The target is a DUF6985 domain-containing protein from the Telluria group.

Target sequence: MSIDPKATESTLLIPPVGAVEPHPDVSEWLISQPKVLQCLPGHAVQFVFDGYDDAHKAEYHGALQNLLDLDKSALTAVEPYLTQYCNEMLDLYDGGSRPNVHLEQPSDIWHYVRFRSELHVSRRACGDDEDGIYFSLGCGCDWEPEHGLDLVLRDGLAFTKVGLYDVHLTNSDAYADRALKNVILRACASEP

Starting minibinder sequence: MTLEEQLKELERLMKFSEYYLIKLQRRIDRGEGDVEFAARRYVELKKDYDKIIAAYKEVREAAQ

Backbone model:
């Protein structure tokens, strides 16, 4: 059995989420034990750290604490964007395969969402005012089964990107367009 | 953004895309959920991954 020289770290603690270990699928990533998020009642996540470094630990610790202090009102704030995303996707269907989504009130949207278990943590340091610690939670959703839903927060303070999962932390990066700075949901590319 | 910063972001995108391809492949192999949609998403993500690799190589050469 060979020993991976990169796996010499045995146990690392990242306040406030506790012990982390190498991720089983990507050994450069760190993964925490499950922790229930106040803002996602009844749902536990494992924090997955991409590129954690001790030199920036204060940024990580602060952002993580902000996220843990966040309550479900953060979800309420994103509901209009989810409704817009949902309606735009439903408008693209031709009936026979159209997802069965019915909203009597904005909060009904969450009945059609499945939060996943890994919450990815990345530091964006591109030298602009969108820099910070980003949290990305991939989700399944009934209105877009192929691309799903990505819920992204900056610094654990508020959701800053909502939409299909495209692996980018900001819409300005995803489309290489500074006009999309701080845009939470980019409108569907389909013309009305 | 400096060339070094661009490389770090592209490396992050590469690792995320590789991981997602692994997860999609596992869903397909296990028959979990809508496998047909997962297969189409795999093909689409693979195309994006190839573009990210090409961009990484281009920026890396410019940074030499």
């Amino acid at each position: 059995m060979s020993i991976d020289p990169k796996a010499t770290e045995s146990t690392l603690l990242i306040p406030p989420v506790g012990a982390v270990e190498p991720h089983p699928d990507v050994s450069e990533w760190l993964i925490s034990q499950p922790k229930v998020l106040q803002c996602l009642p009844g749902h536990a996540v494992q924090f997955v750290f991409d590129g954690y470094d001790d030199a920036h630990k204060a940024e990580y610790h602060g952002a993580l604490q902000n996220l843990l202090d966040l309550d479900k009102s953060a979800l309420t704030a994103v509901e209009p964007y989810l409704t817009q995303y949902c309606n735009e996707m439903l408008d693209l269907y031709d009936g026979g395969s159209r997802p069965n989504v019915h909203l009597e009130q904005p909060s009904d949207i969450w009945h059609y969402v499945r939060f996943r278990s890994e919450l990815h943590v990345s530091r964006r340091a591109c030298g602009d005012d969108e820099d910070g610690i980003y949290f990305s939670l991939g989700c399944g959703c009934d209105w877009e089964p192929e691309h799903g839903l990505d819920l992204v927060l900056r610094d654990g303070l508020a959701f800053t990107k909502v939409g299909l999962y495209d692996v980018h932390l900001t819409n300005s990066d995803a489309y290489a367009d500074r006009a999309l700075k701080n845009v939470i949901l980019r409108a569907c590319a389909s013309e009305p | 953004m400096t060339l070094e910063e661009q490389l770090k972001e592209l490396e992050r995108l590469m690792k995320f895309s590789e991981y997602y391809l692994i997860k999609l492949q596992r869903r397909i192999d296990r028959g979990e959920g809508d496998v047909e949609f997962a297969a189409r998403r795999y093909v689409e993500l693979k195309k994006d991954y190839d573009k990210i690799i090409a961009a990484y190589k281009e920026v890396r050469e410019a940074a030499q």

Nothing here was measured in a lab: every structure and every mutation's effect was a computer prediction.

The first mutant was R26N, in helix 1 of the binder. The starting design, which served as the template, had no reliable placement on the target, so R26 had no contacts to assign. The mutant was predicted to bind more weakly. It did not dock convincingly either, which left no structural explanation, and it was set aside.

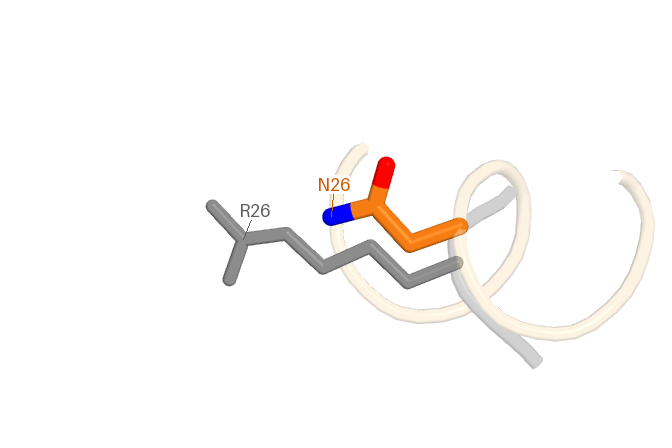
R26N, with the old binder superposed on the new pose and no target residue near enough to draw; in the close-ups, old side chains are gray, new ones orange and target residues blue. Only one of the repeated predictions is pictured each time, with dashes for its possible hydrogen bonds; the discussion ignores those that don't recur across predictions.

L13H replaced a helix 1 leucine, whose partners were likewise unknown, with a polar ring. Predicted binding was about the same. The binder's position remained uncertain, and the template stayed as it was.

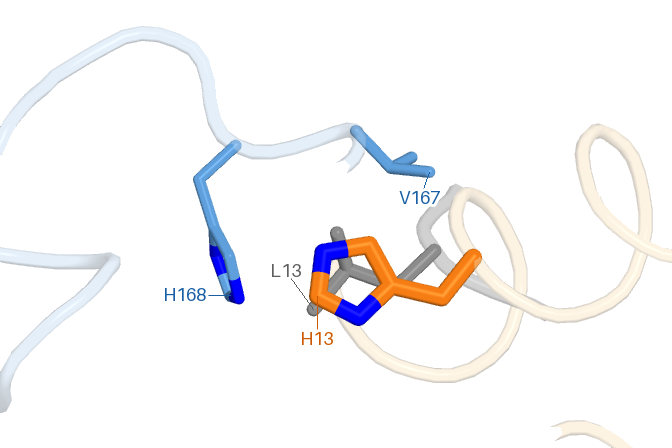
L13H, shown with target residues V167 and H168.

F16A cut a phenylalanine in the same helix, also without defined contacts, back to a methyl group. This mutant was expected to be a much stronger binder, and it became the template. The binder now settled into a well-defined position, with A16 resting against the target's V167. Most likely the phenyl ring had been too bulky for this spot, and removing it let the helix come close enough for its other side chains to engage.

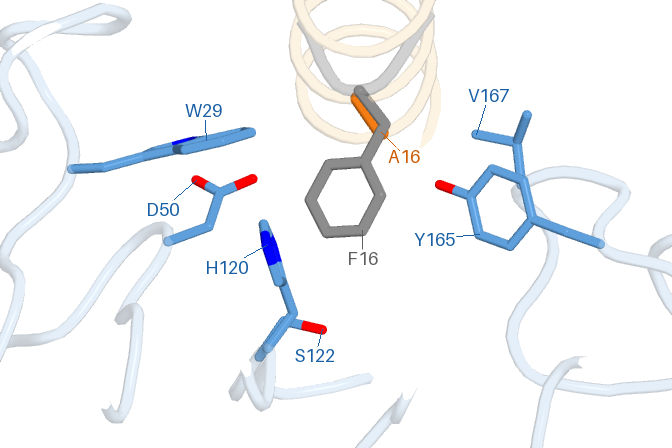
F16A among target residues W29, D50, H120, S122, Y165 and V167.

K23L changed a helix 1 lysine that made no consistent contact with the target. The mutant was predicted to bind more tightly and was carried forward. L23 made no consistent contact either, and the one new feature, the binder's R27 approaching the target's R116, brought two positive charges together. The contacts therefore did not explain the gain.

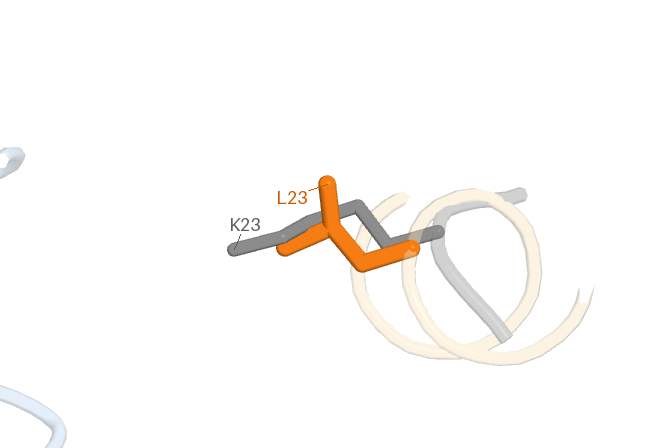
K23L, with no target residue within drawing range.

K15E and Y19W were made together. The binder's K15 had lain against the target's W29 and formed a salt bridge with D50. Its Y19 had nestled among the target's H23, D25, V26, W29, E118 and H120, hydrogen bonding to E118. Binding was predicted to be far weaker, and the pair was dropped. The model could no longer place the binder with confidence. A glutamate at 15 would be repelled by D50, and an indole at 19 might not fit a site that held a phenol, but this mutant could not separate the two effects.

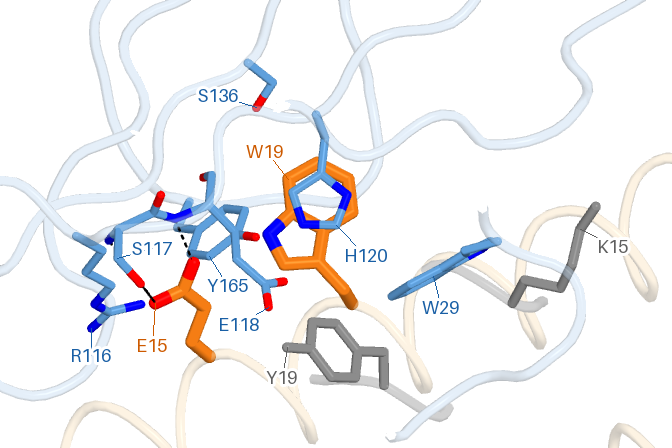
Y19W and K15E, with target residues W29, R116, S117, E118, H120, S136 and Y165.

The next mutant combined R27K with F37Y. R27 had sat near the like-charged R116 of the target, while F37, in helix 2, had leaned on the target's loop residues P145 and E146. The pair left predicted binding essentially unchanged and was not kept. K27 had no regular partner, and Y37 touched the same residues as the phenylalanine. Apparently either ring could cover that loop, and losing the close approach to R116 brought no visible benefit in this combination.

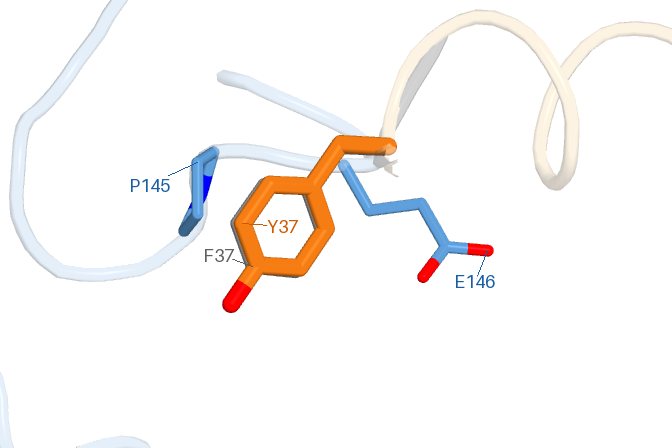
F37Y beside the target's P145 and E146.

A16I put a branched side chain in place of the alanine that touched the target's V167. The result was expected to be a weaker binder, so alanine stayed. I16 kept the V167 contact and also reached the target's W29, while the binder's R27 moved away from R116. Both changes might look favorable on paper, but the extra bulk probably kept the helix from seating as closely.

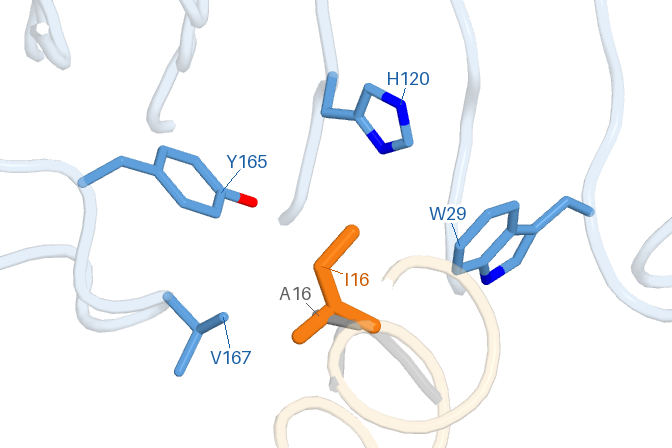
A16I, surrounded by the target's W29, H120, Y165 and V167.

A16M exchanged the same alanine, next to the target's V167, for a longer and more flexible side chain. It too was predicted to bind more weakly and was discarded. M16 reached the target's W29 and H120 as well as V167. With phenylalanine, isoleucine and methionine all behind alanine, size seemed to matter more than branching or flexibility. Where a helix lies close to its partner, a side chain that touches more residues may simply be getting in the way.

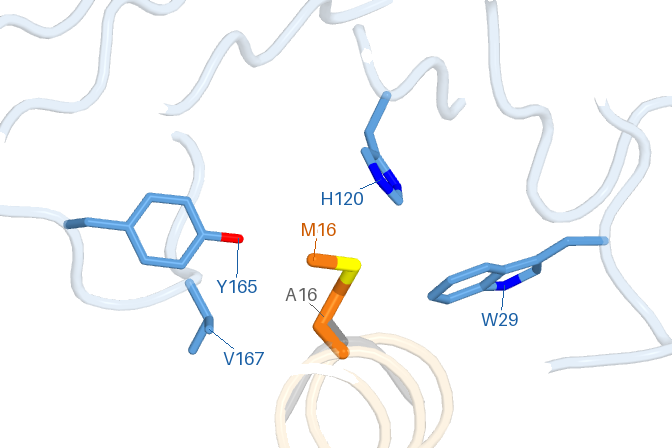
A16M, with the target's W29, H120, Y165 and V167.

K15T substituted a short, neutral residue for the lysine that contacted the target's W29 and paired with D50. Predicted binding weakened, and the template kept its lysine. T15 still touched W29, but the salt bridge was gone. This suggested that the positive charge reaching D50 was useful in its own right, consistent with the loss seen in the double mutant containing K15E. Threonine's modest helix propensity may have added to the cost.

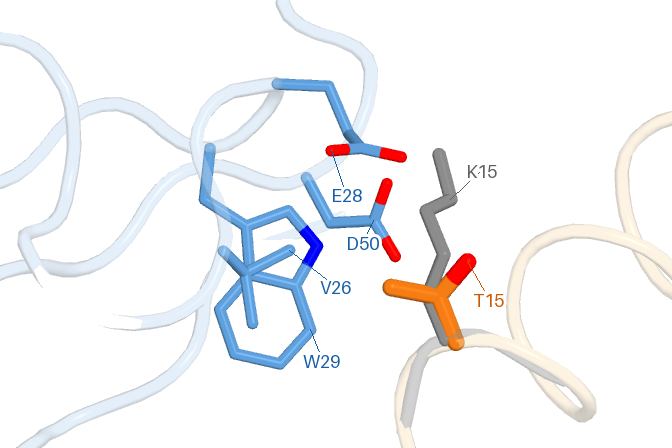
K15T near target residues V26, E28, W29 and D50.

R12A truncated a helix 1 arginine that had hydrogen bonded to the backbone of the target's V167 and lain against L169. The mutant was predicted to bind far more weakly and was not adopted. It had no dependable docking position at all. Alanine could supply neither the hydrogen bond nor the long aliphatic stem, so the arginine appeared to be anchoring the helix to this target loop.

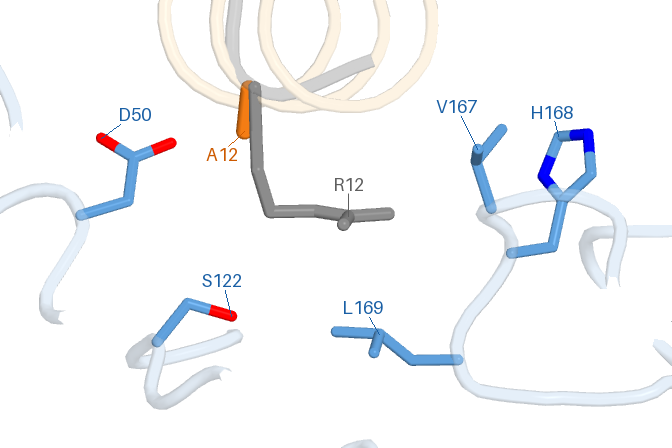
R12A superposed on the template's pose, with target residues D50, S122, V167, H168 and L169.

In helix 2, R40L replaced an arginine that formed a salt bridge with the target's E146. This mutant was expected to bind about as well as the template, which was retained. L40 only grazed E146, so the bridge had been lost at no evident cost. Ion pairs on a protein surface often contribute little, because water solvates the separated charges well, and that may have been the case here.

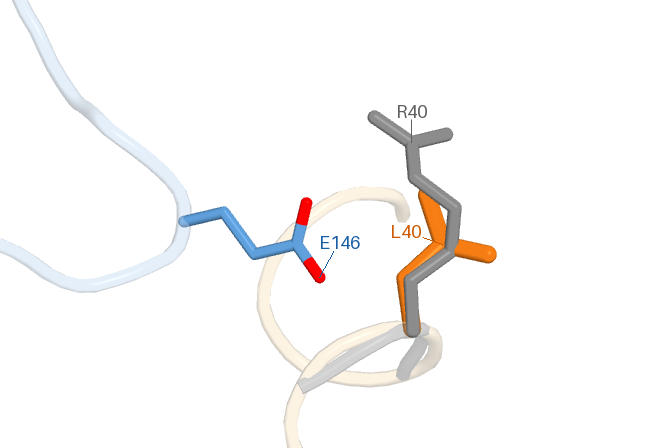
R40L next to the target's E146.

R12L placed a sizeable hydrophobic residue where the arginine had met the target's L169 and the backbone of V167. It was expected to be a much weaker binder, and R12 stayed. As with alanine, the binder lost its defined position. Leucine might have been able to pack against L169, so hydrophobic bulk alone was evidently not enough. The likelier requirement was arginine's reach and its ability to donate a hydrogen bond to the backbone.

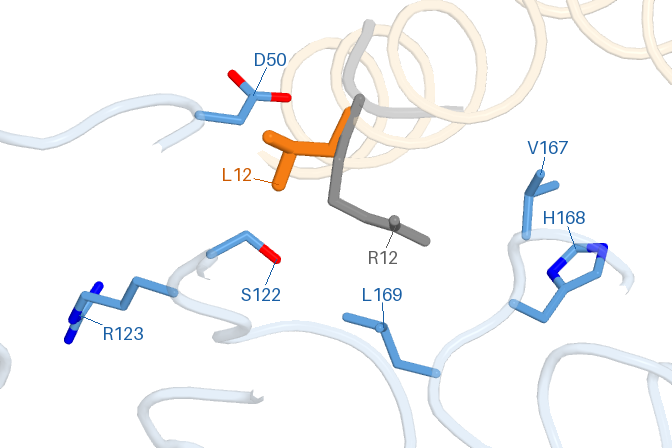
R12L overlaid on the template's pose, with the target's D50, S122, R123, V167, H168 and L169.

E5I was then paired with Y19W. The binder's E5 had only brushed the target's A125 and C126, whereas Y19 had filled the site between H23, D25, V26, W29, E118 and H120. The pair was predicted to bind much more weakly and went no further. I5 packed against C126, and the binder's I22 picked up the target's D25. W19 kept W29, H120 and the hydrogen bond to E118, but lost the loop residues H23, D25 and V26. Since both mutants containing Y19W fared badly, a poorly fitting indole was the natural suspect, although it was never tested alone.

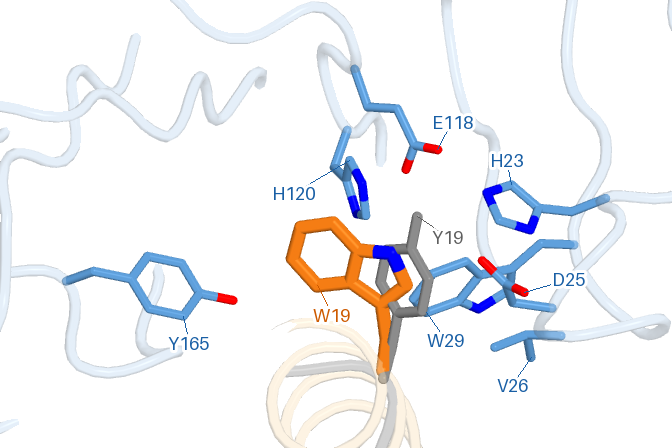
Y19W amid target residues H23, D25, V26, W29, E118, H120 and Y165.

Another mutant joined E5G with Y20E. E5 had made its glancing contact with the target's A125 and C126, and Y20 had rested on the target's Y165. This design was predicted to bind more tightly and became the template. E20 stayed against Y165 and added a salt bridge with the target's R116, while G5 still just skimmed A125 and C126. Elsewhere, the binder's T2 formed a backbone-to-backbone hydrogen bond with C126, its R12 gained contact with S122, and its R41 stopped packing on E146. The glutamate plausibly complemented R116, and the glycine may have freed the N-terminus to reach C126, but the credit could not be divided between them.

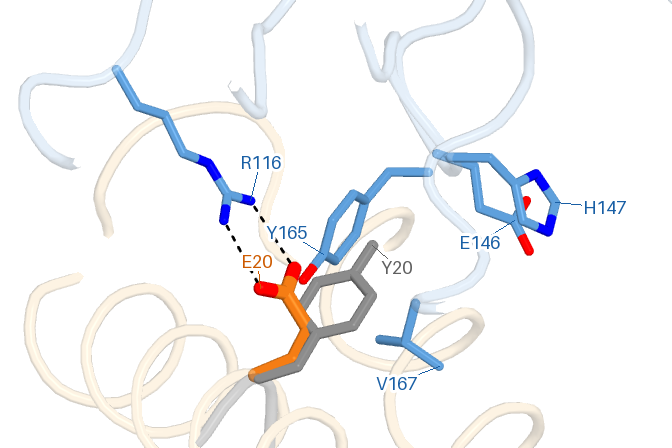
Y20E, with the target's R116, E146, H147, Y165 and V167.

I22L swapped a helix 1 isoleucine, which had no persistent target contact, for its isomer. There was no appreciable change in predicted binding, and the template stood. L22 touched the target's D25, and the binder's K8 was no longer near the like-charged R123. A leucine against a carboxylate would be expected to offer little, in keeping with the neutral result.

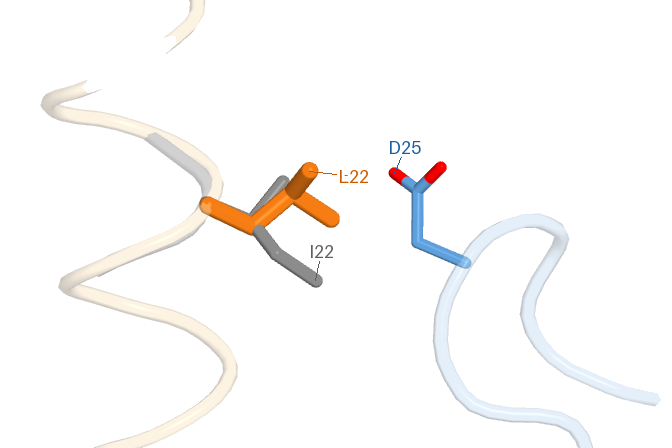
I22L alongside the target's D25.

The best design overall carried E5G, F16A, K23L and Y20E. It had a confidently modelled interface and was expected to be a far stronger binder than the starting design.

Final sequence: MTLEGQLKELERLMKASEYELILLQRRIDRGEGDVEFAARRYVELKKDYDKIIAAYKEVREAAQ

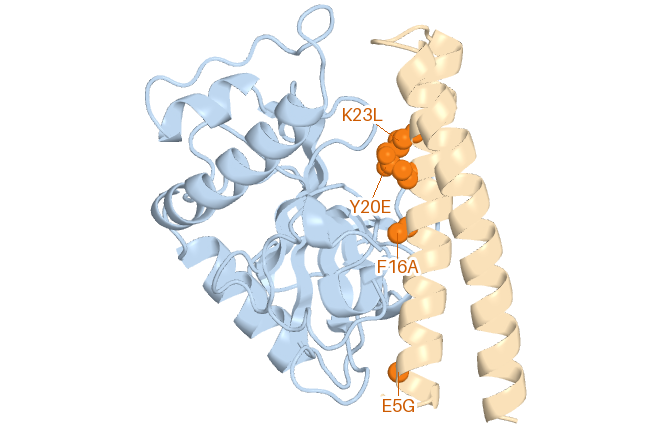
The final complex, with the target in pale blue, the binder in pale orange and the side chains that differ from the start as orange spheres.

Taken together, the predictions favored a binder whose first helix lay close against the target, with positions 12, 15, 16 and 19 carrying the interface. Position 16 needed a small side chain, alanine, against the target's V167. Position 12 needed arginine to reach the backbone of V167 while lying along S122 and L169. Position 15 did best with lysine, spanning W29 and pairing with D50. Tyrosine was the favored residue at 19, where it hydrogen bonded to E118 and filled the site around V26, W29 and H120. Glutamate at 20, facing R116, was favored together with glycine at 5, and leucine at 23 helped for reasons the contacts did not reveal.

Helix 2 covered the target's loop from P145 to H147, and the positions tested there seemed more forgiving: 37 accepted tyrosine in a double mutant, and 40 did not need its charge. What the predictions argued against was bulk at 16, a shorter nonpolar residue at 12, loss of the positive charge at 15 and, less certainly, tryptophan at 19.